Designing a minibinder against a ribosomal protein acetyltransferase

This site on the [ribosomal protein bS18]-alanine N-acetyltransferase from Chloroflexota poses a problem of mixed chemistry. Aromatic and aliphatic side chains lie among charged ones, so a binder must cover nonpolar surface without stranding charges away from water. A 65-residue minibinder was mutated against it, each variant being made from the running best. All structures were modeled, and every effect on binding is a prediction rather than a measurement.

Target sequence: MASEDISAVLEIDQVSFSNPWPERSYRYELAENPAAQLFVAKLDDGALIAYLGYWLIGDEVHISTFAVHPEFRRQGIGENLLKNALADAAKRGAQVATLEVRASNEAAIKLYGKLGFKVGGSLEGYYHDNDEEAILMSMNGGLAQFSETSQ

Starting binder sequence: QEPDPLQVQLFLLGEYARRRGNVELAVAYFELLVASFDPEDDVEEIRRQKEEARRYVEEQRRRAQ

A model of the two together, with the target as the first chain:
Amino acid sequence: MASEDISAVLEIDQVSFSNPWPERSYRYELAENPAAQLFVAKLDDGALIAYLGYWLIGDEVHISTFAVHPEFRRQGIGENLLKNALADAAKRGAQVATLEVRASNEAAIKLYGKLGFKVGGSLEGYYHDNDEEAILMSMNGGLAQFSETSQ
Amino acid sequence: QEPDPLQVQLFLLGEYARRRGNVELAVAYFELLVASFDPEDDVEEIRRQKEEARRYVEEQRRRAQ
Repeated sequence: MASEDISAVLEIDQVSFSNPWPERSYRYELAENPAAQLFVAKLDDGALIAYLGYWLIGDEVHISTFAVHPEFRRQGIGENLLKNALADAAKRGAQVATLEVRASNEAAIKLYGKLGFKVGGSLEGYYHDNDEEAILMSMNGGLAQFSETSQ
Repeated sequence: QEPDPLQVQLFLLGEYARRRGNVELAVAYFELLVASFDPEDDVEEIRRQKEEARRYVEEQRRRAQ
């Protein structure tokens, strides 16, 4: 992700989340957060259709933000982007991956389970719009499997 | 005023790590929270969370001595 991508990311955010990250948060992640890595998926014409951010601390990678443009969902784009990010994190020394997801988001939970994430806990008060708990899912080991699909 | 979602996420992840006894991860998330953005832009809830995070980090540094 480059600074020039932020406008397209914000457009996807506004249709994907009830409380999206503001522009300043993406600028901070690109320029000032030493733990952050940010990825995009683009069509051949350059249209941005998905993005993912993570935080790598020690051997743990946390997926901080992740969305696919609504018109491009259910085509494997999100799964491939997540696999590529996990492969990158594994090359940087990650051995554990974590993410949070709305308990009501059954499709995402199924996808994460398919990839090897397991439910490990919850975060109260994470989603401010309806006080829904965030389900914390983790993958303990096995990230090296994704390195075979990179490049 | 709504707190920045990124800052809420950092605080809650730090708290989760602390409650499970993962001191190193908790310190790392709390340090990222404390360093986030310009303090003048923080809403009151975030200012309190940063103060709480600083206290935890300082306490862990003392225990490491």

The binder's first helix lay against target Trp21, Trp55 and Tyr126, its second helix covered target Ile57, and the following loop reached target Arg24 and Tyr28. Mutations always refer to the binder.

The first variant combined P5N and L32T. Pro5 had packed against target Asn19 and Trp21, while Leu32 grazed the patch around target Asn33 and Ile57. The predicted effect was strongly negative. Asn5 only brushed Trp21, and binder Asp4 lost its hydrogen bond to target Ser25. Proline may both cover the tryptophan and organize the start of the helix, although L32T could share the blame.

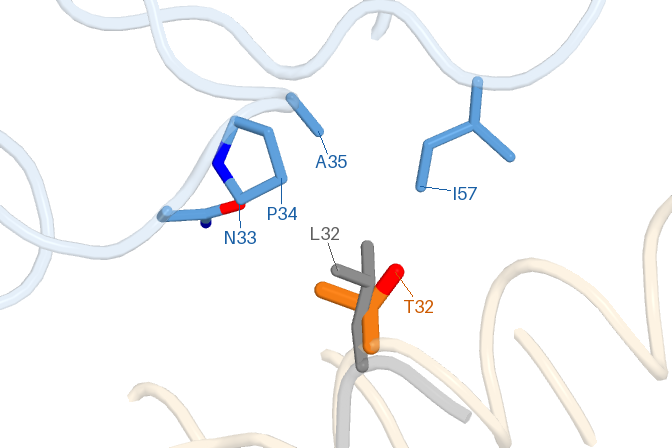
L32T is shown with the old side chain in gray, the new one in orange, and target Asn33, Pro34, Ala35 and Ile57 in blue. Throughout, dashed lines are the polar contacts of just the one model drawn; a bond that most other predictions lack is treated as absent in the text.

Q9A and D41S changed two polar contacts: Gln9 had hydrogen-bonded to target Glu100 and the Ser64 backbone, and Asp41 had formed a salt bridge with target Arg24. The predicted effect was neutral, and the starting design stayed. Ala9 still touched target Trp55 and Tyr126, and Ser41 hydrogen-bonded to Arg24. The glutamine's bonds may have done little more than repay the cost of shedding water.

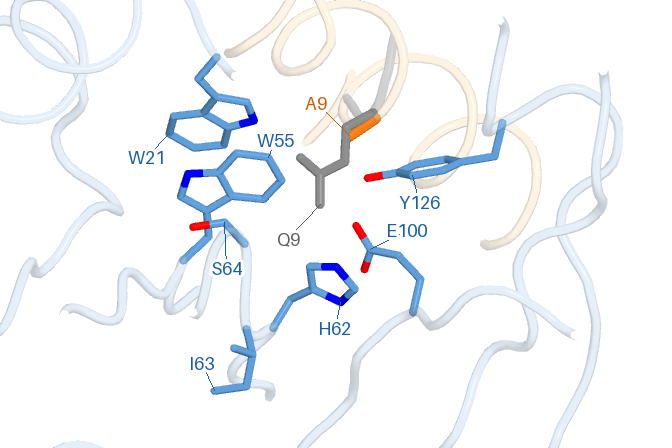
Q9A is shown among target Trp55, Ser64, Glu100 and Tyr126.

Next came L10K, A28M and E45D. Leu10 had rested on target Trp55 and Ala28 on target Ile57, with Glu45 skimming target His128. Together they had a strongly negative predicted effect, even though Lys10 gained a salt bridge to target Glu29 and Met28 reached target Gly58. Partly burying a charge, or crowding Ile57, may have outweighed those gains.

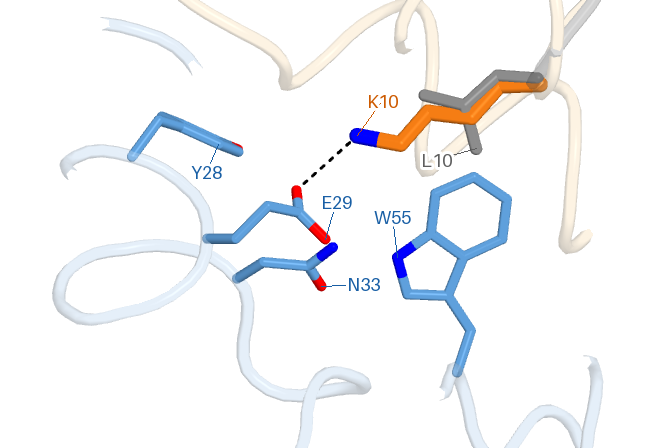
L10K is shown beside target Tyr28, Glu29, Asn33 and Trp55.

V8L and F37G replaced a valine that grazed target Tyr126 and His128 and a ring lying across target Arg24, Ser25 and Tyr28. The prediction was essentially unchanged. Leu8 packed against His128, while Gly37 made no lasting contact. Either the ring mattered little or gains elsewhere offset its loss.

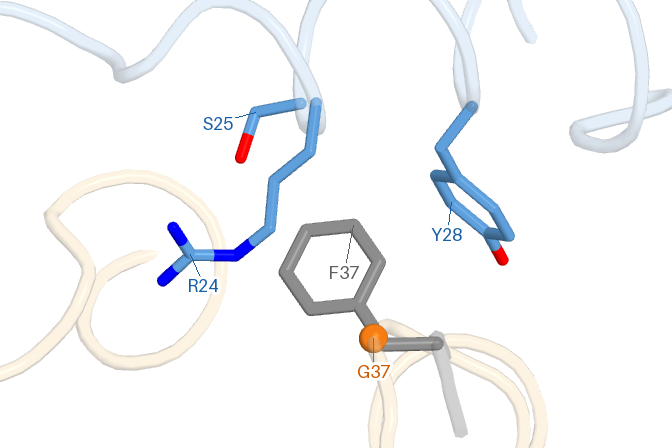
F37G is shown with target Arg24, Ser25 and Tyr28.

Another variant carried E2S, V8A and L13F. Glu2 and Val8 had made only glancing contacts, whereas Leu13 sat against target Trp55 and His62. Here the predicted effect was negative. Phe13 kept His62 but left Trp55 for target Leu99 and Glu100, suggesting that the ring fitted this space less well than leucine.

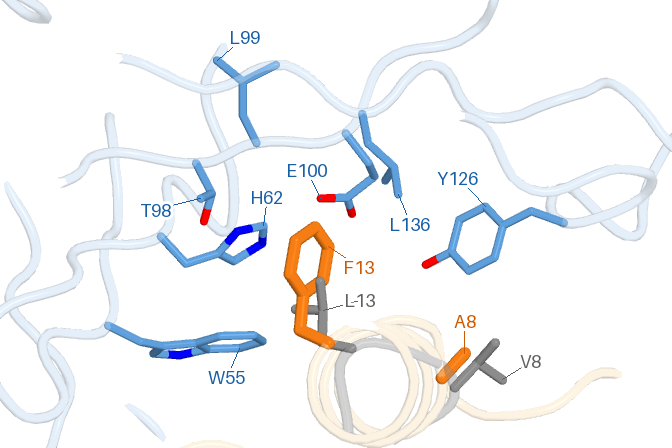
L13F and V8A are shown with target Trp55, His62, Leu99, Glu100 and Tyr126.

P5D, L6M and Y29R were tried together. Pro5 had covered target Asn19 and Trp21, Leu6 lay between target Trp21 and Trp55, and Tyr29 spanned target Trp55 and Ile57. The predicted effect was sharply negative. Met6 kept the leucine's contacts, but Asp5 lost Trp21, and Arg29 traded its packing for a salt bridge with target Glu60. Charged groups were probably poor substitutes for rings on this nonpolar surface.

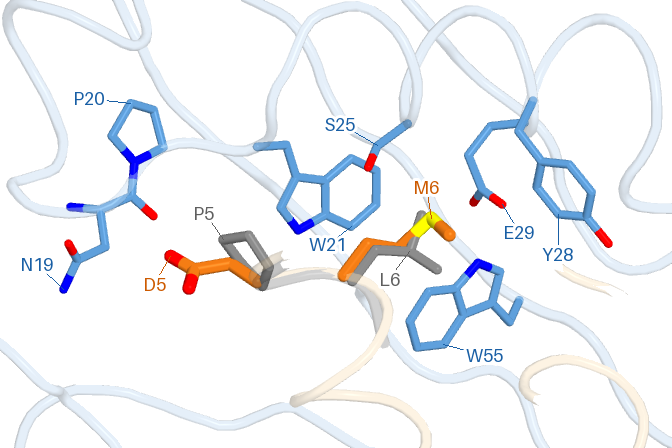
L6M and P5D are shown near target Asn19, Trp21, Tyr28 and Trp55.

F37I and D41E revisited the loop, where Phe37 had lain on the target helix and Asp41 paired with target Arg24. The pair was neutral in the prediction. Ile37 still met target Arg24 and Tyr28, but Glu41 formed no salt bridge, which suggests that this ion pair was dispensable.

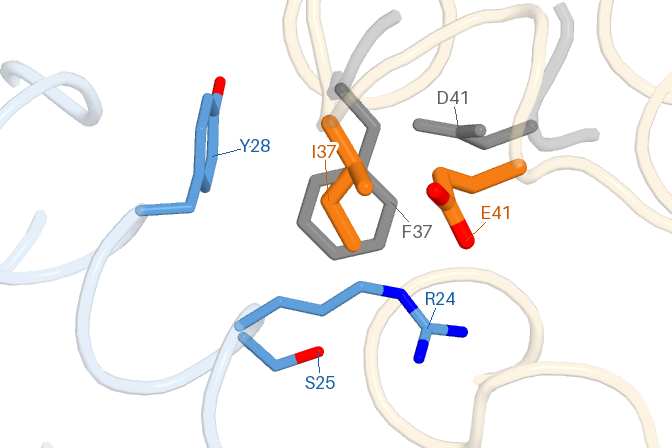
F37I and D41E are shown against target Arg24, Ser25 and Tyr28.

Y16F, L32F and E45S followed. Tyr16 had hydrogen-bonded to the backbone of target Gly120 and leaned on target Leu123 and Leu136, while Leu32 and Glu45 made faint contacts. Their predicted effect was negative. Phe16 kept the packing without the bond, and Phe32 settled against target Tyr28 and Asn33. The missing hydroxyl is an incomplete explanation, because the same bond disappeared in the neutral V8L and F37G variant.

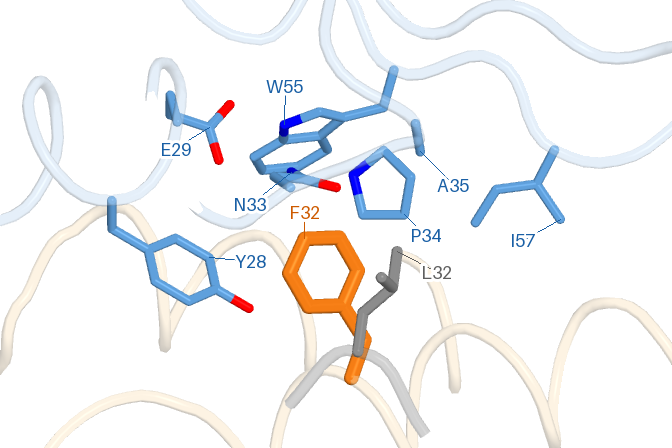
L32F is shown among target Tyr28, Asn33, Trp55 and Ile57.

L12F, A28Y and A35I enlarged three side chains. Leu12 had contacted target Tyr126, Ala28 had met target Ile57, and binder Ala35 had just reached target Tyr28. A large negative effect was predicted. Phe12 added target Leu123 and no contact was lost, so the contacts do not explain the result, although extra bulk may have hindered close seating.

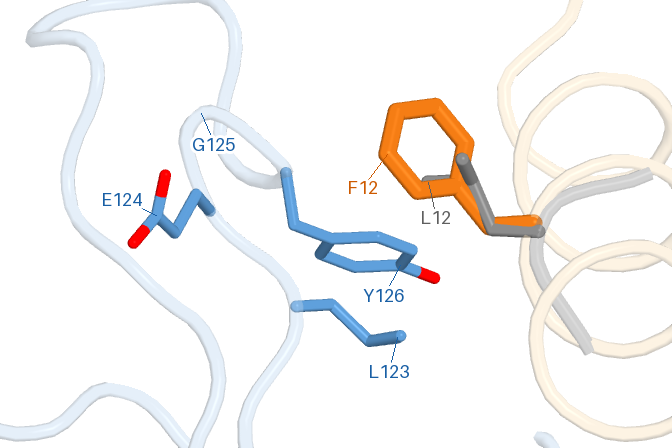
L12F is shown beside target Leu123, Glu124, Gly125 and Tyr126.

V8I, Q9N and Y29M altered the peripheral Val8, the glutamine bonded to target Ser64 and Glu100, and the tyrosine over target Trp55 and Ile57. The predicted effect was strongly negative. Asn9 bonded to target Tyr126 instead, Met29 kept both partners, and binder Tyr16 lost target Gly120 and Leu123. Since Ala9 had been tolerated, a misplaced amide or the missing ring at position 29 seems likelier to blame than the lost glutamine bonds.

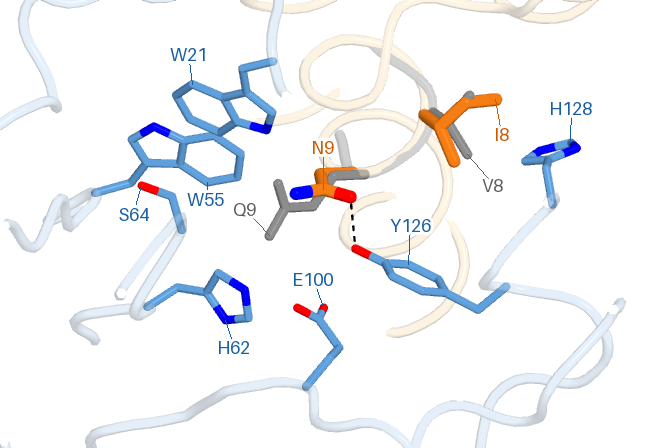
Q9N and V8I are shown with target Trp55, Ser64, Glu100, Tyr126 and His128.

L10M and F37A changed the leucine on target Trp55 and the ring on target Arg24, Ser25 and Tyr28. The predicted effect was negligible. Met10 retained Trp55, while Ala37 scarcely reached Tyr28. With three different replacements tolerated, Phe37 appeared to contribute little despite its size.

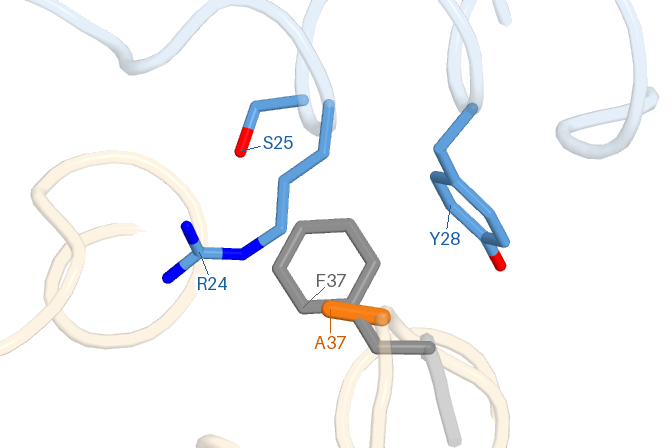
F37A is shown near target Arg24, Ser25 and Tyr28.

D4L and L6A came next. Asp4 had touched target Pro22 and hydrogen-bonded to target Ser25, and Leu6 had nestled among target Trp21, Ser25, Glu29 and Trp55. This pair's predicted effect was negative. The binder shifted, bringing Leu4 against target Tyr127 and pulling Pro5 off its partners, while Ala6 kept only the tryptophans. The original pair probably helped hold the helix in register.

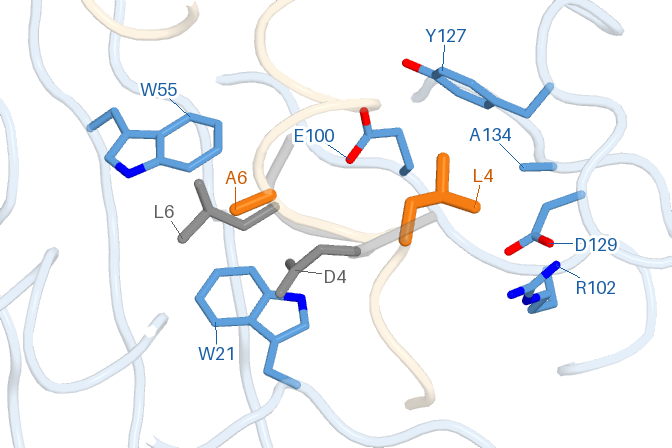
D4L and L6A are shown with target Trp21, Trp55 and Tyr127, the old binder laid onto the new pose.

D4N and L12A removed the charge beside target Pro22 and Ser25 and trimmed the leucine on target Tyr126. The predicted effect was positive, and this variant replaced the starting design as the running best. Asn4 preserved the Pro22 contact and Ser25 hydrogen bond, and Ala12 still met Tyr126. A neutral amide may suit a site with several glutamates, or alanine may fit more easily against the tyrosine; the two were not tested separately.

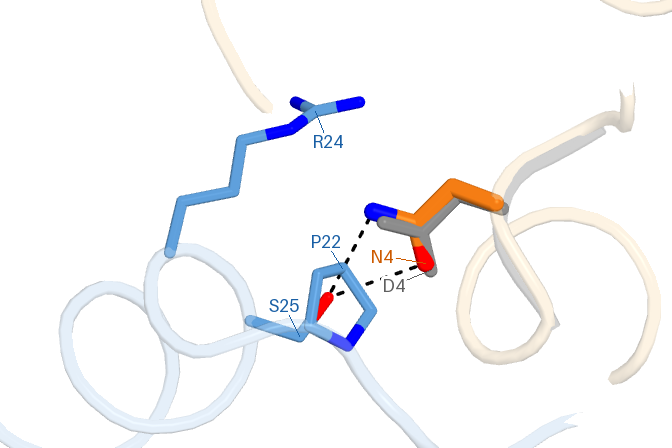
D4N is shown with target Pro22, Arg24 and Ser25.

On that background, A28R, L32Q and A35K made the second helix more polar. Ala28 had contacted target Ile57, Leu32 now rested on target Pro34, and binder Ala35 grazed target Tyr28. The predicted effect proved strongly negative. Arg28 stayed on Ile57, Gln32 and Lys35 made only light contacts, and binder Ser36 lost Tyr28. Long polar side chains were probably hard to accommodate on this face.

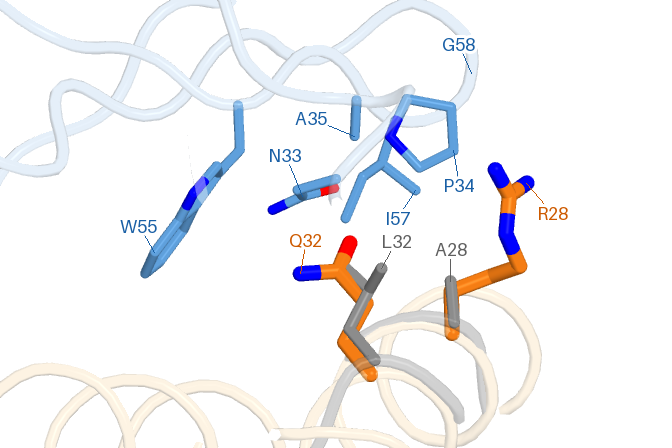
L32Q and A28R are shown near target Asn33, Pro34, Trp55 and Ile57.

L6M, A28G and E40A changed the leucine between the target tryptophans, the alanine on target Ile57, and a glutamate with no stable partner. A positive effect was predicted, and all three joined the running best. Met6 added target Tyr28 to the leucine's contacts. Gly28 hardly touched Ile57, but binder Leu25 gained target Glu60, and the backbone of binder Ala35 hydrogen-bonded to Tyr28. Glycine may have let the helix sit closer. L6M had also appeared in a strongly negative variant, so its own contribution remained uncertain.

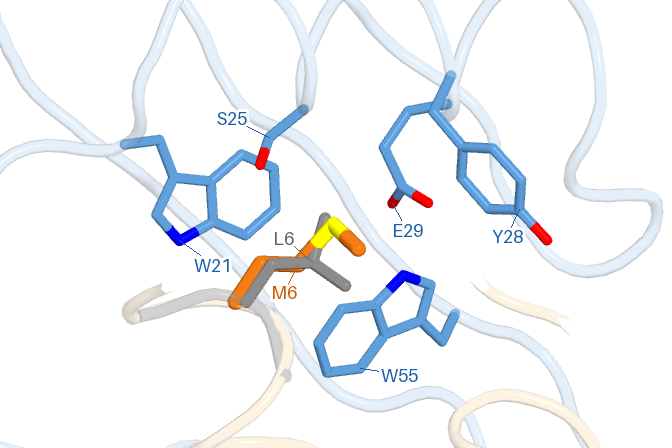
L6M is shown among target Trp21, Ser25, Tyr28, Glu29 and Trp55.

A12P and E24D replaced the alanine on target Tyr126 and a glutamate skirting target Ile57 and Gly58. The predicted effect was negative. Pro12 kept Tyr126, but binder Gln9 lost its packing against target Ser64 and Glu100. Proline lacks a backbone amide hydrogen and, in mid-helix, probably distorted the neighboring turn.

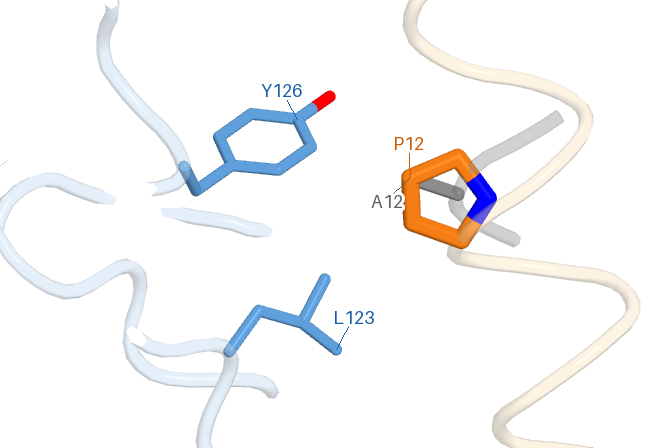
A12P is shown beside target Leu123 and Tyr126.

E2Q, P5S and A12V formed another variant. Glu2 had no regular partner, Pro5 covered target Asn19, Trp21 and Pro22, and Ala12 met target Tyr126. Their combined predicted effect was negative. Gln2 made new hydrogen bonds, including to target Asp13, Tyr26 and Thr65, and Val12 added target Leu123. However, Ser5 held on only loosely and binder Asn4 left target Pro22 and Ser25. The new bonds apparently did not compensate for rearranging the start of the helix.

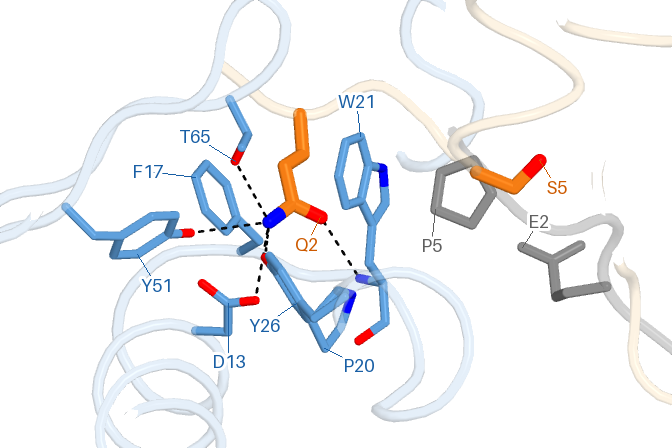
E2Q and P5S are shown with target Asp13, Phe17, Trp21, Tyr26 and Thr65, the old binder laid onto the new pose.

N4W, Y16D and G28L replaced the asparagine bonded to target Ser25, the tyrosine bonded to target Gly120, and the glycine near target Ile57. The predicted effect was strongly negative. Both hydrogen bonds vanished, Trp4 lay on target Pro22 and Arg24, and Leu28 pressed against Ile57. Asp16 placed a charge against target Leu123 and Leu136, a plausible cost alongside renewed bulk at position 28.

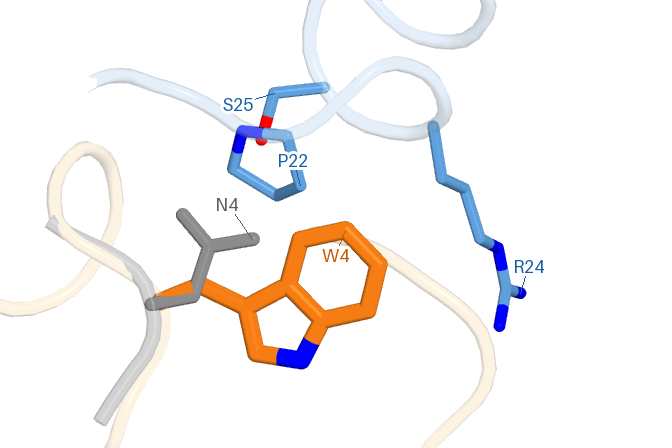
N4W is shown with target Pro22, Arg24 and Ser25.

The best design overall carried D4N, L6M, L12A, A28G and E40A. It was predicted to improve on the start, and its interface was modeled with confidence.

Final binder sequence: QEPNPMQVQLFALGEYARRRGNVELAVGYFELLVASFDPADDVEEIRRQKEEARRYVEEQRRRAQ

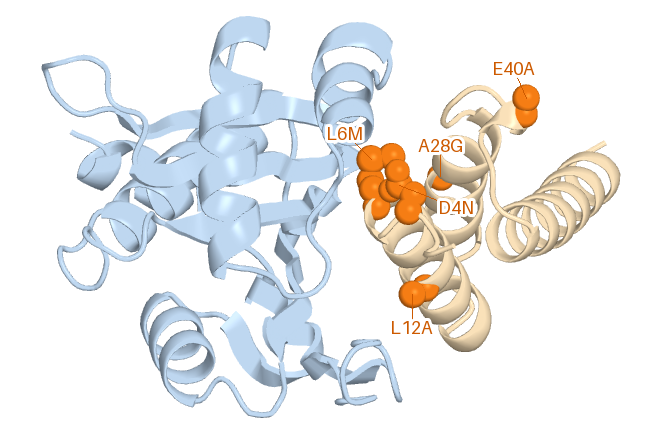
The final complex is shown with the target in pale blue, the binder in pale orange, and side chains that differ from the start as orange spheres.

For this target, the predictions favor nonpolar cover over Trp21, Trp55 and Ile57. On the binder, that means proline at position 5, methionine or leucine at 6 and 10, leucine at 13 and 32, and tyrosine at 29. They also favor a small hydrogen-bonding residue such as asparagine at 4, tyrosine at 16 against the target leucines, alanine at 12, and glycine or alanine at 28. Positions 37 and 41 were permissive, and position 9 tolerated alanine. Because mutations came in groups, these preferences are inferences. The predictions argue against bulk at 12 or 28, proline in mid-helix, and charges on the nonpolar contacts, even where a new salt bridge can form.